A phenylalanine sits in a loop of Exosporium protein C, from Paenibacillaceae, with three side chains of a nanobody gathered against it. From there the site runs across several strands of this target to further loops. Every structure and binding outcome here is computed, and none has been measured.

The target: MTQLLDARTSTNITLATPLFPVDSFLFQNPTLVGQIGLNVAADTEGVIRVKLEGQIGVFIVAENAFSPVMQITIVRGDQPTDPLVSTTFVQFLPAEVGPKSIAIEAADFNVQAPESGVLVYTMYATSQSEDMGRPGPECLTGVAVTD

The starting nanobody: QVQLVESGGGLVQPGGSLRLSCAASGSDFEISSNGWYRQAPGKQRELVAHINVLGTTEYADSVKGRFTISRDNAKNTVYLQMNSLKPEDTAVYYCNERRFWIPGRPPGSADDLNSWGQGTQVTVSS

A model of the two together, with the target as the first chain:
């Protein structure tokens, strides 16, 4: 029988500040855009599964000469070197400008119960365009279950 | 470190063709985007052709239909086929590679994520 272990939502940015001008951008190096810690006791038995959902609000402030791409990555852990759960590329047309909402779904299976009792997931985002603003929102939600 | 080396430039008559090559070493070519840029004397560097990580290409209006960018991941090489060359195509041509972070590895420095070649001269003259 499937048991709920924990459910968490983290809000990294709310759209509570002025949308314009956009003064924070995603470019080259990965930027932390969400992080959650799920309570999973170290002695948890059964097959641990995690469903993850992320939302990233961006604003493209100018047209690009090429088709820009975002990279959105979720790791199991709190460091960029931790195990990969998901990486996704999202493409835009050169002429696209204005607000975009990016939704990410991911799943993690056969997860080991952490000795710390806290199962951490971190979402990173980056872009190859200098014009990808991040006014938000930036949210990561996770639900852990065991069978 | 990623190093980019251009080759294939030279002197050609109007209407002629050249194929530029950009060989990359030390990169994971499949998670990168690549571009060819050119700079004529006294002008700013401009994008000529671009291919992103998903294989989508874009061209400057001045070269559409004449130039083709392509990528060979097995050889870590990007090409620019230039046909129907005109005197206004005369410039130093540079290749560029912008890499995405490789999950599971430390993030690179700006120089590791965005590399430029040294350039190859293309001269179109009668």
């Amino acid at each position: 029988m499937t048991q709920l272990l924990d459910a968490r939502t983290s809000t990294n940015i709310t759209l509570a500040t002025p949308l314009f001008p956009v003064d924070s951008f995603l470019f080259q190096n990965p930027t932390l855009v969400g992080q959650i810690g799920l309570n999973v006791a170290a002695d948890t038995e059964g097959v641990i599964r995690v469903k993850l959902e992320g939302q990233i609000g961006v604003f493209i402030v100018a047209e690009n000469a090429f088709s820009p791409v975002m990279q959105i990555t979720i790791v199991r852990g709190d460091q960029p070197t931790d195990p990969l759960v998901s990486t996704t590329f999202v493409q835009f047309l050169p002429a696209e400008v204005g607000p975009k909402s990016i939704a990410i779904e991911a799943a993690d299976f056969n997860v080991q119960a952490p000795e710390s009792g806290v199962l951490v997931y971190t979402m990173y985002a980056t872009s190859q365009s200098e014009d990808m603003g991040r006014p938000g929102p930036e949210c990561l939600t996770g639900v852990a279950v065991t069978d | 470190q990623v190093q980019l080396v251009e080759s294939g430039g030279g002197l050609v008559q109007p209407g002629g063709s050249l194929r530029l090559s950009c060989a990359a070493s030390g990169s994971d070519f499949e998670i990168s985007s690549n571009g060819w840029y050119r700079q004529a004397p006294g002008k700013q560097r401009e994008l000529v052709a671009h291919i992103n990580v998903l294989g989508t290409t874009e061209y400057a209006d001045s070269v559409k239909g004449r130039f083709t960018i392509s990528r060979d991941n097995a050889k870590n090489t990007v090409y620019l086929q230039m046909n129907s060359l005109k005197p206004e195509d005369t410039a130093v041509y540079y290749c560029n590679e912008r890499r995405f972070w490789i999950p599971g590895r430390p993030p690179g420095s700006a120089d590791d994520l965005n590399s430029w070649g040294q350039g190859t001269q293309v001269t179109v003259s009668s």

Numbering is sequential along each chain, with no antibody scheme. Every change is in the binder, and each mutant is compared with the baseline, the best design so far.

What happens with Asn52Gly/Glu58Tyr, in CDR2? Asn52 hydrogen-bonds to the target's Gln91 and Ser67 backbone and touches its Val69, while Glu58 lies against target Phe66 and Pro94. The pair is expected to hurt badly. No reliable bound arrangement emerges, so there are no new contacts to read, and neither change can be singled out.

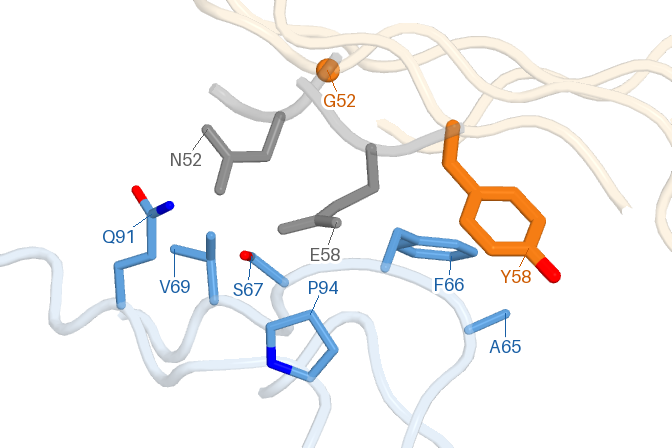
Asn52Gly/Glu58Tyr near target Phe66, Ser67 and Gln91, with old side chains gray, new ones orange and target residues blue. Only one of the repeated predictions is pictured each time, with dashes for its possible hydrogen bonds; only those that persist from model to model count as bonds in the text.

How does CDR3 take Arg99Gly/Pro103Val? Arg99 only grazes target Gln128, and Pro103 rests on target Thr73 and Leu84. This mutant is expected to hurt. Gly99 still grazes Gln128, but Val103 holds only Leu84. Losing a proline ring while gaining a flexible glycine may loosen the loop.

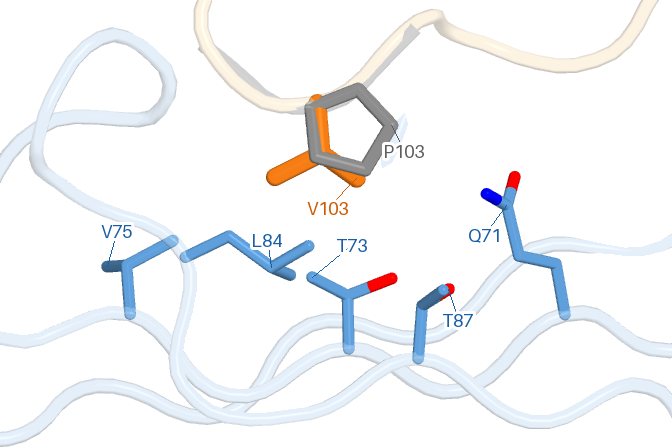
Pro103Val near target Thr73 and Leu84.

And with leucine at those same two positions, Arg99Leu/Pro103Leu? The expected harm is large. Leu99 gains a backbone hydrogen bond to target Gln128, but Leu103 misses target Thr73. Neighbours suffer too, with binder Gly104 losing its backbone bond to target Pro80, which suggests a disturbed loop shape.

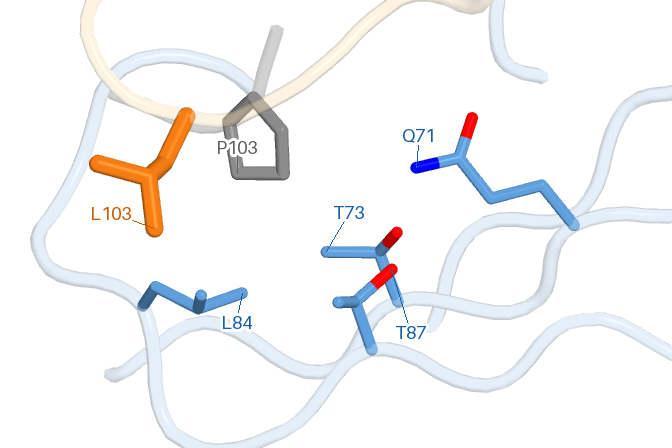
Pro103Leu near target Thr73, Leu84 and Thr87.

What about Ile31Tyr, at a CDR1 position with no stable contact? It is expected to help, and Tyr31 enters the baseline. The tyrosine lies against Phe89 on a target strand. Pairing the aromatic rings probably buries enough surface to outweigh two lost contacts, Leu47 with target Ala65 and Gly104 with target Pro80.

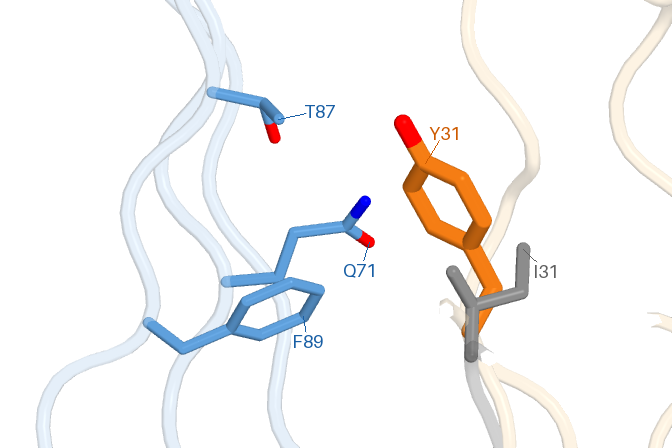
Ile31Tyr near target Thr87 and Phe89.

What does Pro106Val do, where the CDR3 proline leans on target Thr81? It is expected to make little difference, and the baseline stays. Val106 only brushes Thr81, while framework Leu47 regains target Ala65. This proline's contact appears dispensable.

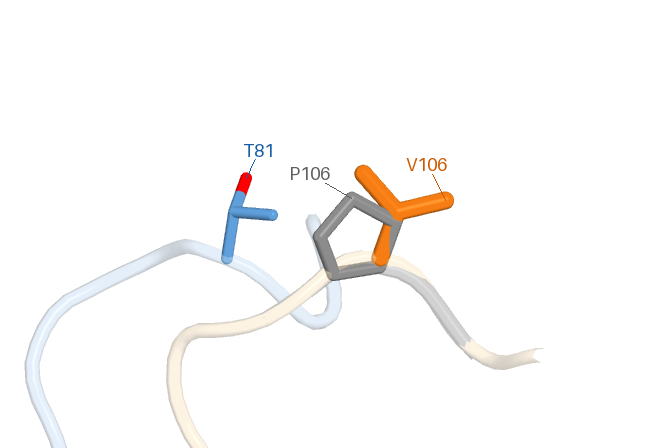
Pro106Val beside target Thr81.

How does Ile102Val/Leu113Tyr fare, also in CDR3? Ile102 has no lasting contact, and Leu113 sits against target Gln28 and Asn29. The pair is expected to help, and both changes are carried forward. Val102 still has no steady partner, while Tyr113 keeps the packing and adds a hydrogen bond to Asn29. Gly104 also recovers its bond to target Pro80. A ring with a hydroxyl plausibly suits two polar amides better than leucine does, though the changes are not separated here.

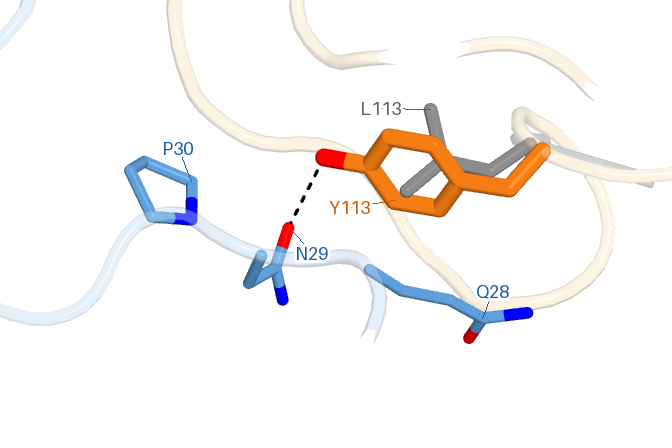
Leu113Tyr near target Gln28, Asn29 and Pro30.

What follows from shortening two side chains with Glu58Asp/Arg98Asn? Glu58 now touches target Phe66 and Pro94 and hydrogen-bonds to target Ser67. Arg98, in CDR3, also touches Phe66 and bonds through its backbone to target Gln128. This mutant is expected to help and becomes the baseline. Asp58 gives up Pro94, keeps Phe66 and bonds to both the side chain and backbone of Ser67, while Asn98 hardly reaches Gln128. The shorter acid may fit this target loop more closely, though removing the arginine could also contribute.

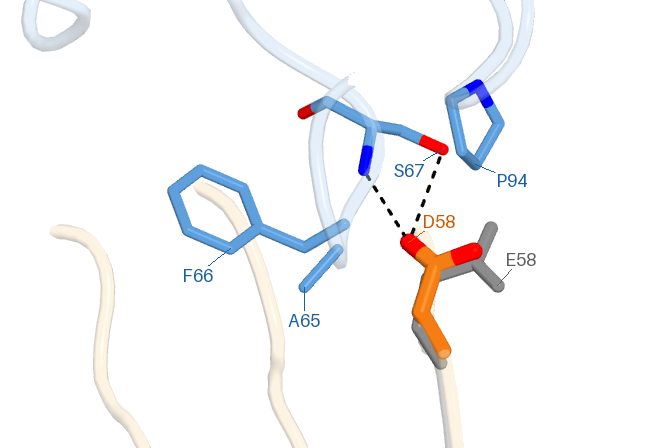
Glu58Asp near target Phe66, Ser67 and Pro94.

Where does Gly108Pro/Ala110Arg lead? In CDR3, the Gly108 backbone bonds to target Asn29, and Ala110 skims target Gln28. The expected effect is about neutral, so neither change is kept. Pro108 loses the bond, binder Pro107 slips off Asn29, and Arg110 remains peripheral. The contacts do not explain why these losses cost so little.

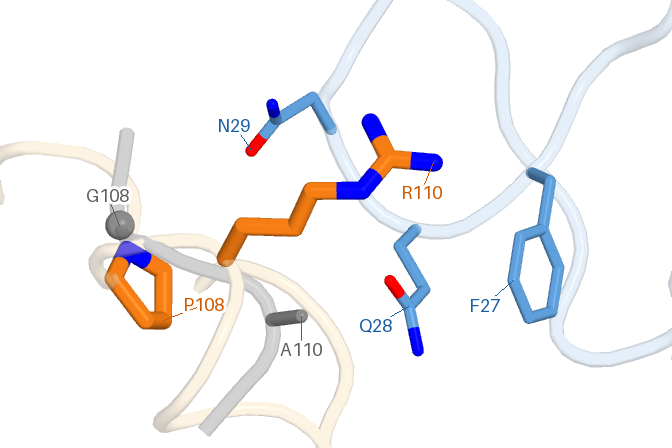
Gly108Pro/Ala110Arg near target Phe27, Gln28 and Asn29.

What of Glu30Arg/Gly104Tyr? Glu30, in CDR1, scarcely meets target Phe89, and Gly104 bonds backbone to backbone with target Pro80. Together the changes are expected to hurt. Arg30 stays marginal. Tyr104 trades the Pro80 bond for packing against target Pro83 and Leu84 and a bond to the Leu84 backbone, while binder Pro103 leaves target Thr73. The new contacts may come at the price of displacing the loop.

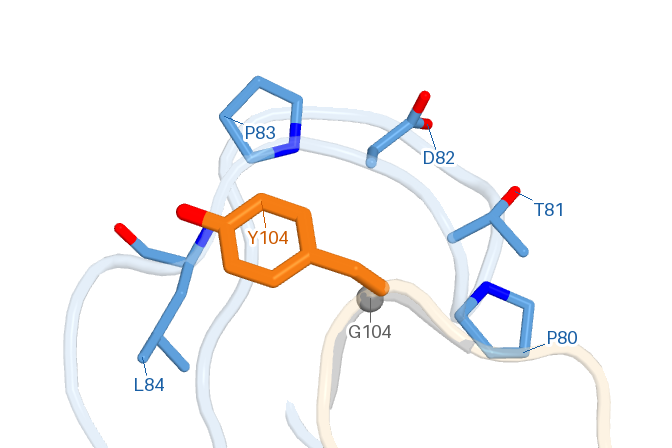
Gly104Tyr near target Pro80, Pro83 and Leu84.

What happens under Tyr31Gly/Asp58Glu, given that Tyr31 covers target Phe89 and Asp58 holds target Phe66 and Ser67? It is expected to hurt greatly. Gly31 merely grazes target Thr87, and Glu58 has no stable contact. Glutamate does make contacts here in earlier baselines, so the combination may unseat the binder more broadly.

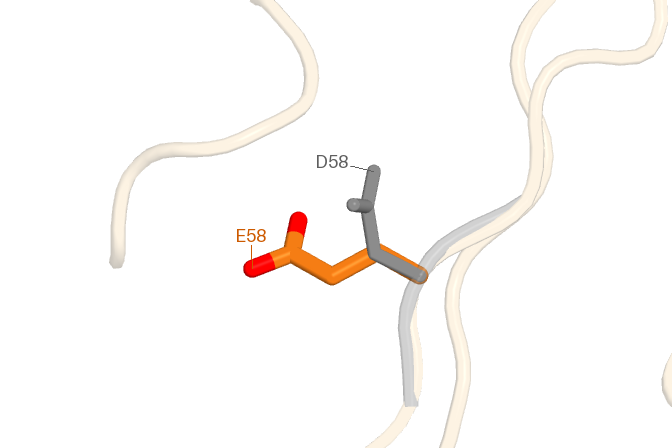
Asp58Glu, with the old binder laid onto the new pose and no target residue close enough to draw.

How about Asp58Arg/Tyr113Ser, which replaces the acid bonded to target Ser67 and the ring lying on target Gln28 and Asn29? Severe harm is expected. Arg58 touches target Phe66 and Pro94 and still bonds to Ser67, but no longer to its backbone. Ser113 makes only a hydrogen bond to Gln28, and binder Pro107 and Gly108 both release Asn29. Two separate patches seem to weaken at once.

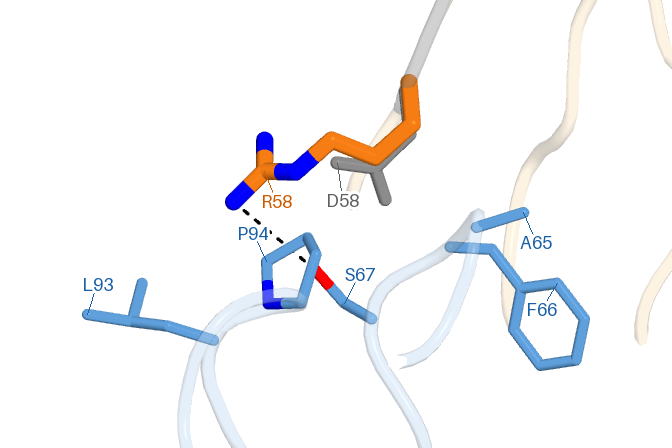
Asp58Arg near target Phe66, Ser67 and Pro94.

What does Tyr113Ser do alone, at that same Gln28 and Asn29 patch of the target? It is expected to hurt, though less than the double mutant. Serine again bonds to Gln28 but loses the packing and the Asn29 bond, so a hydroxyl without the ring appears insufficient. The comparison also suggests that Arg58 carries a cost of its own.

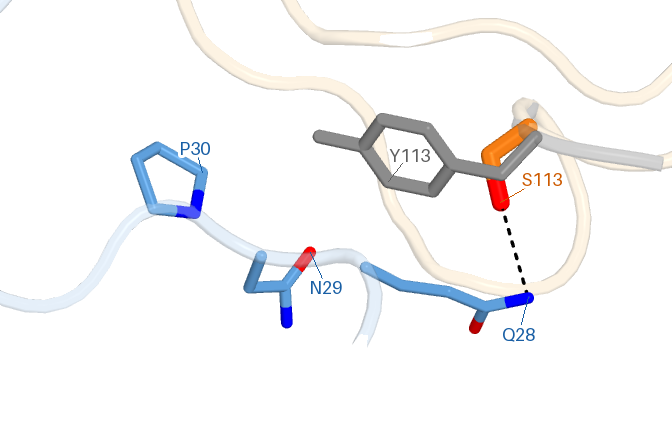
Tyr113Ser near target Gln28, Asn29 and Pro30.

What comes of Arg99Glu/Gly104Ile? Arg99 has no steady partner in this baseline, and Gly104 has its bond to target Pro80. The mutant is expected to hurt. Glu99 just brushes target Gln128, while Ile104 lies on target Pro83 and Leu84 without the Pro80 bond. As with tyrosine, a side chain here may disfavor a backbone shape that glycine adopts easily.

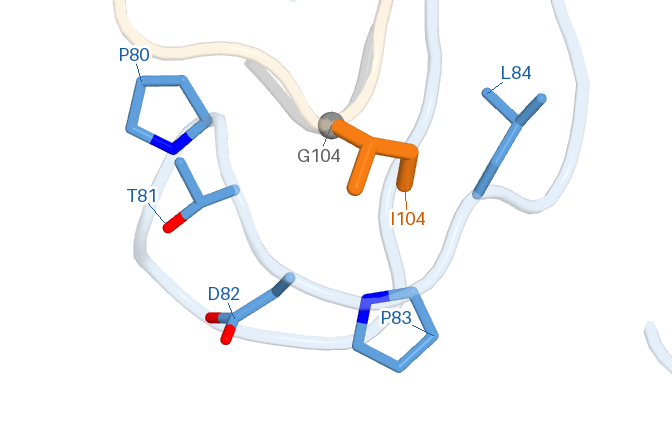
Gly104Ile near target Pro80, Pro83 and Leu84.

How does CDR2 respond to Thr56Ile, where threonine hydrogen-bonds to target Gln91? The change is expected to hurt. Isoleucine touches Gln91 but has no hydroxyl to offer its amide. Binder Leu54 also loses Gln91, and binder Asn52 its bond to target Ser67, so the threonine probably supports a small polar network.

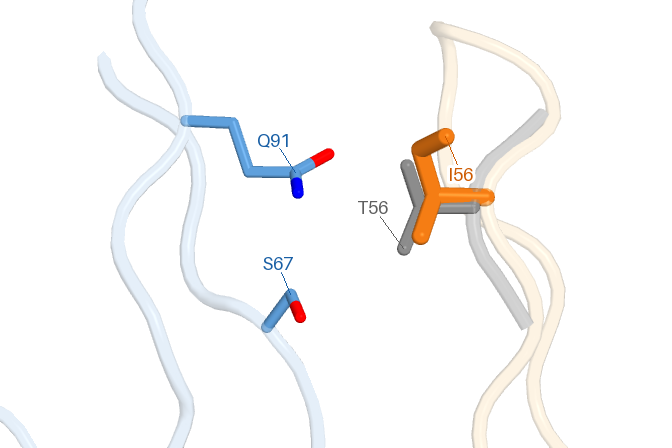
Thr56Ile near target Ser67 and Gln91.

And Leu54Ala/Gly104Val? Leu54, in CDR2, spans target Phe89 and Gln91, while Gly104 bonds to target Pro80. This pair is expected to hurt a great deal. Ala54 hardly reaches Gln91, and Val104 loses the bond and only skims target Thr81. Lost packing and a lost backbone bond could both contribute.

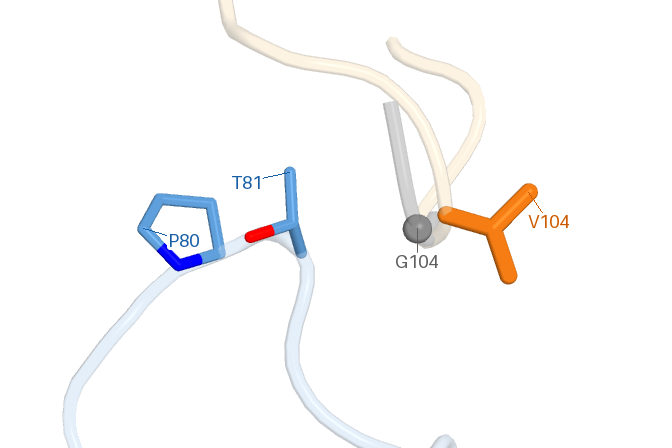
Gly104Val near target Pro80 and Thr81.

What is the effect of Glu30Arg/Asn52Tyr? Glu30 lies at the fringe of target Phe89, while Asn52 links the target's Ser67, Val69 and Gln91. The expected harm is large. Arg30 remains at the fringe. Tyr52 touches all three of asparagine's partners plus target Phe66 and keeps the Ser67 backbone bond, but loses the bond to Gln91. Binder Val53 comes off Val69 and binder Leu54 off Gln91, suggesting that the ring crowds its neighbours.

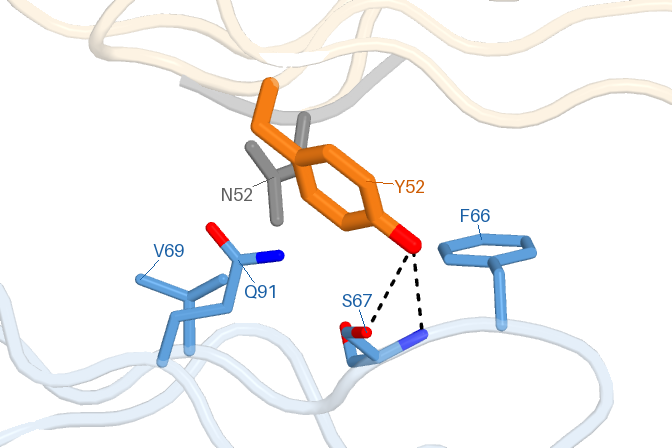
Asn52Tyr near target Phe66, Ser67, Val69 and Gln91.

What if Asn52Gln/Thr56Leu replaces both residues that hydrogen-bond to target Gln91? That is expected to hurt. Gln52 keeps the target's Ser67 and Val69 but bonds to its Gln128 in place of Gln91, and Leu56 offers only packing. Leaving the Gln91 amide without these polar partners is a likely cause.

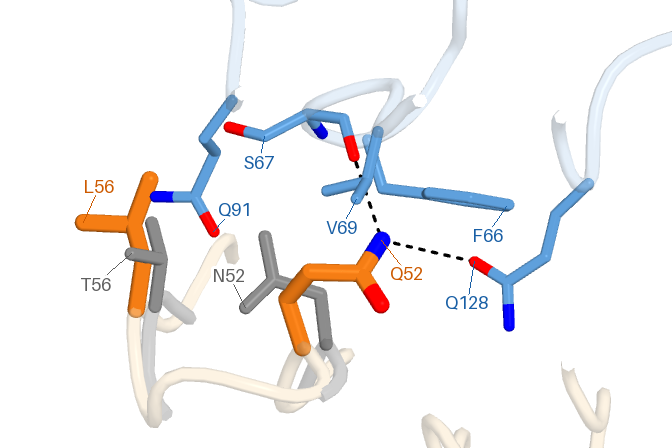
Asn52Gln/Thr56Leu near target Ser67, Gln91 and Gln128.

How does Leu54Phe/Asp58Arg turn out, with Leu54 starting on target Phe89 and Gln91, and Asp58 on target Phe66 and Ser67? It is expected to hurt badly. Phe54 retains its partners and adds target Val69, while Arg58 again lacks the Ser67 backbone bond and binder Leu47 loses Phe66. The earlier arginine mutant casts suspicion on position 58, although Phe54 is never tested alone.

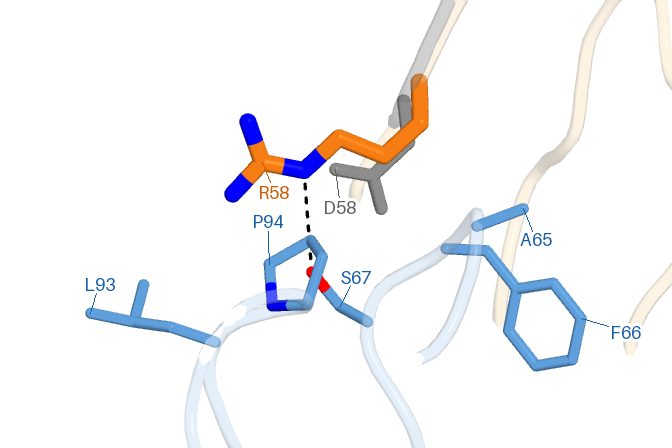
Asp58Arg near target Phe66, Ser67 and Pro94.

The best design overall carries Ile31Tyr/Glu58Asp/Arg98Asn/Ile102Val/Leu113Tyr. It is predicted to bind far better than the starting nanobody, and its interface is modelled with confidence.

Its sequence: QVQLVESGGGLVQPGGSLRLSCAASGSDFEYSSNGWYRQAPGKQRELVAHINVLGTTDYADSVKGRFTISRDNAKNTVYLQMNSLKPEDTAVYYCNENRFWVPGRPPGSADDYNSWGQGTQVTVSS

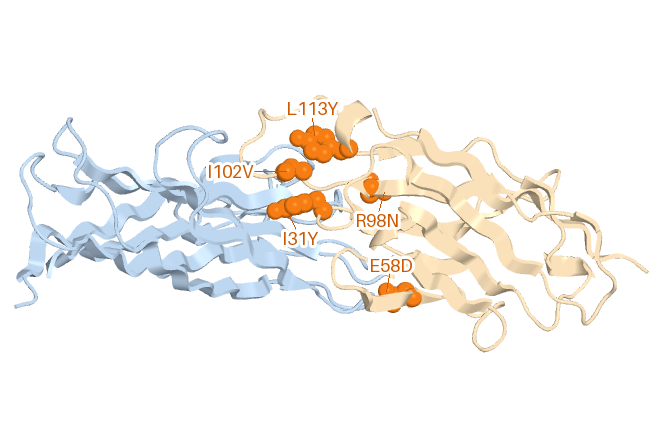
The whole final complex, with the target pale blue, the binder pale orange and the side chains that differ from the start as orange spheres.

What, then, does this target want? The predictions favor an aromatic ring at binder position 31 against target Phe89, and tyrosine at 113 to both cover and hydrogen-bond the target's Gln28 and Asn29 patch. In CDR2 they favor short polar side chains, with Asn52, Thr56 and Asp58 serving target Ser67 and Gln91, beside hydrophobic Leu54. In CDR3 they favor keeping Pro103 on target Thr73 and Leu84, and Gly104 bonded to target Pro80, although that evidence comes from paired changes. Binder Phe100 and Trp101 cover the target's strands in the model, but no mutant tests them.

The predictions disfavor arginine at binder position 58, larger residues or glycine at 52, purely hydrophobic side chains at 56, bulk at 104, and much smaller residues at 31, 54 or 113, again often judged in pairs. Across these mutants, extra packing tends not to repay the loss of a well-placed hydrogen bond.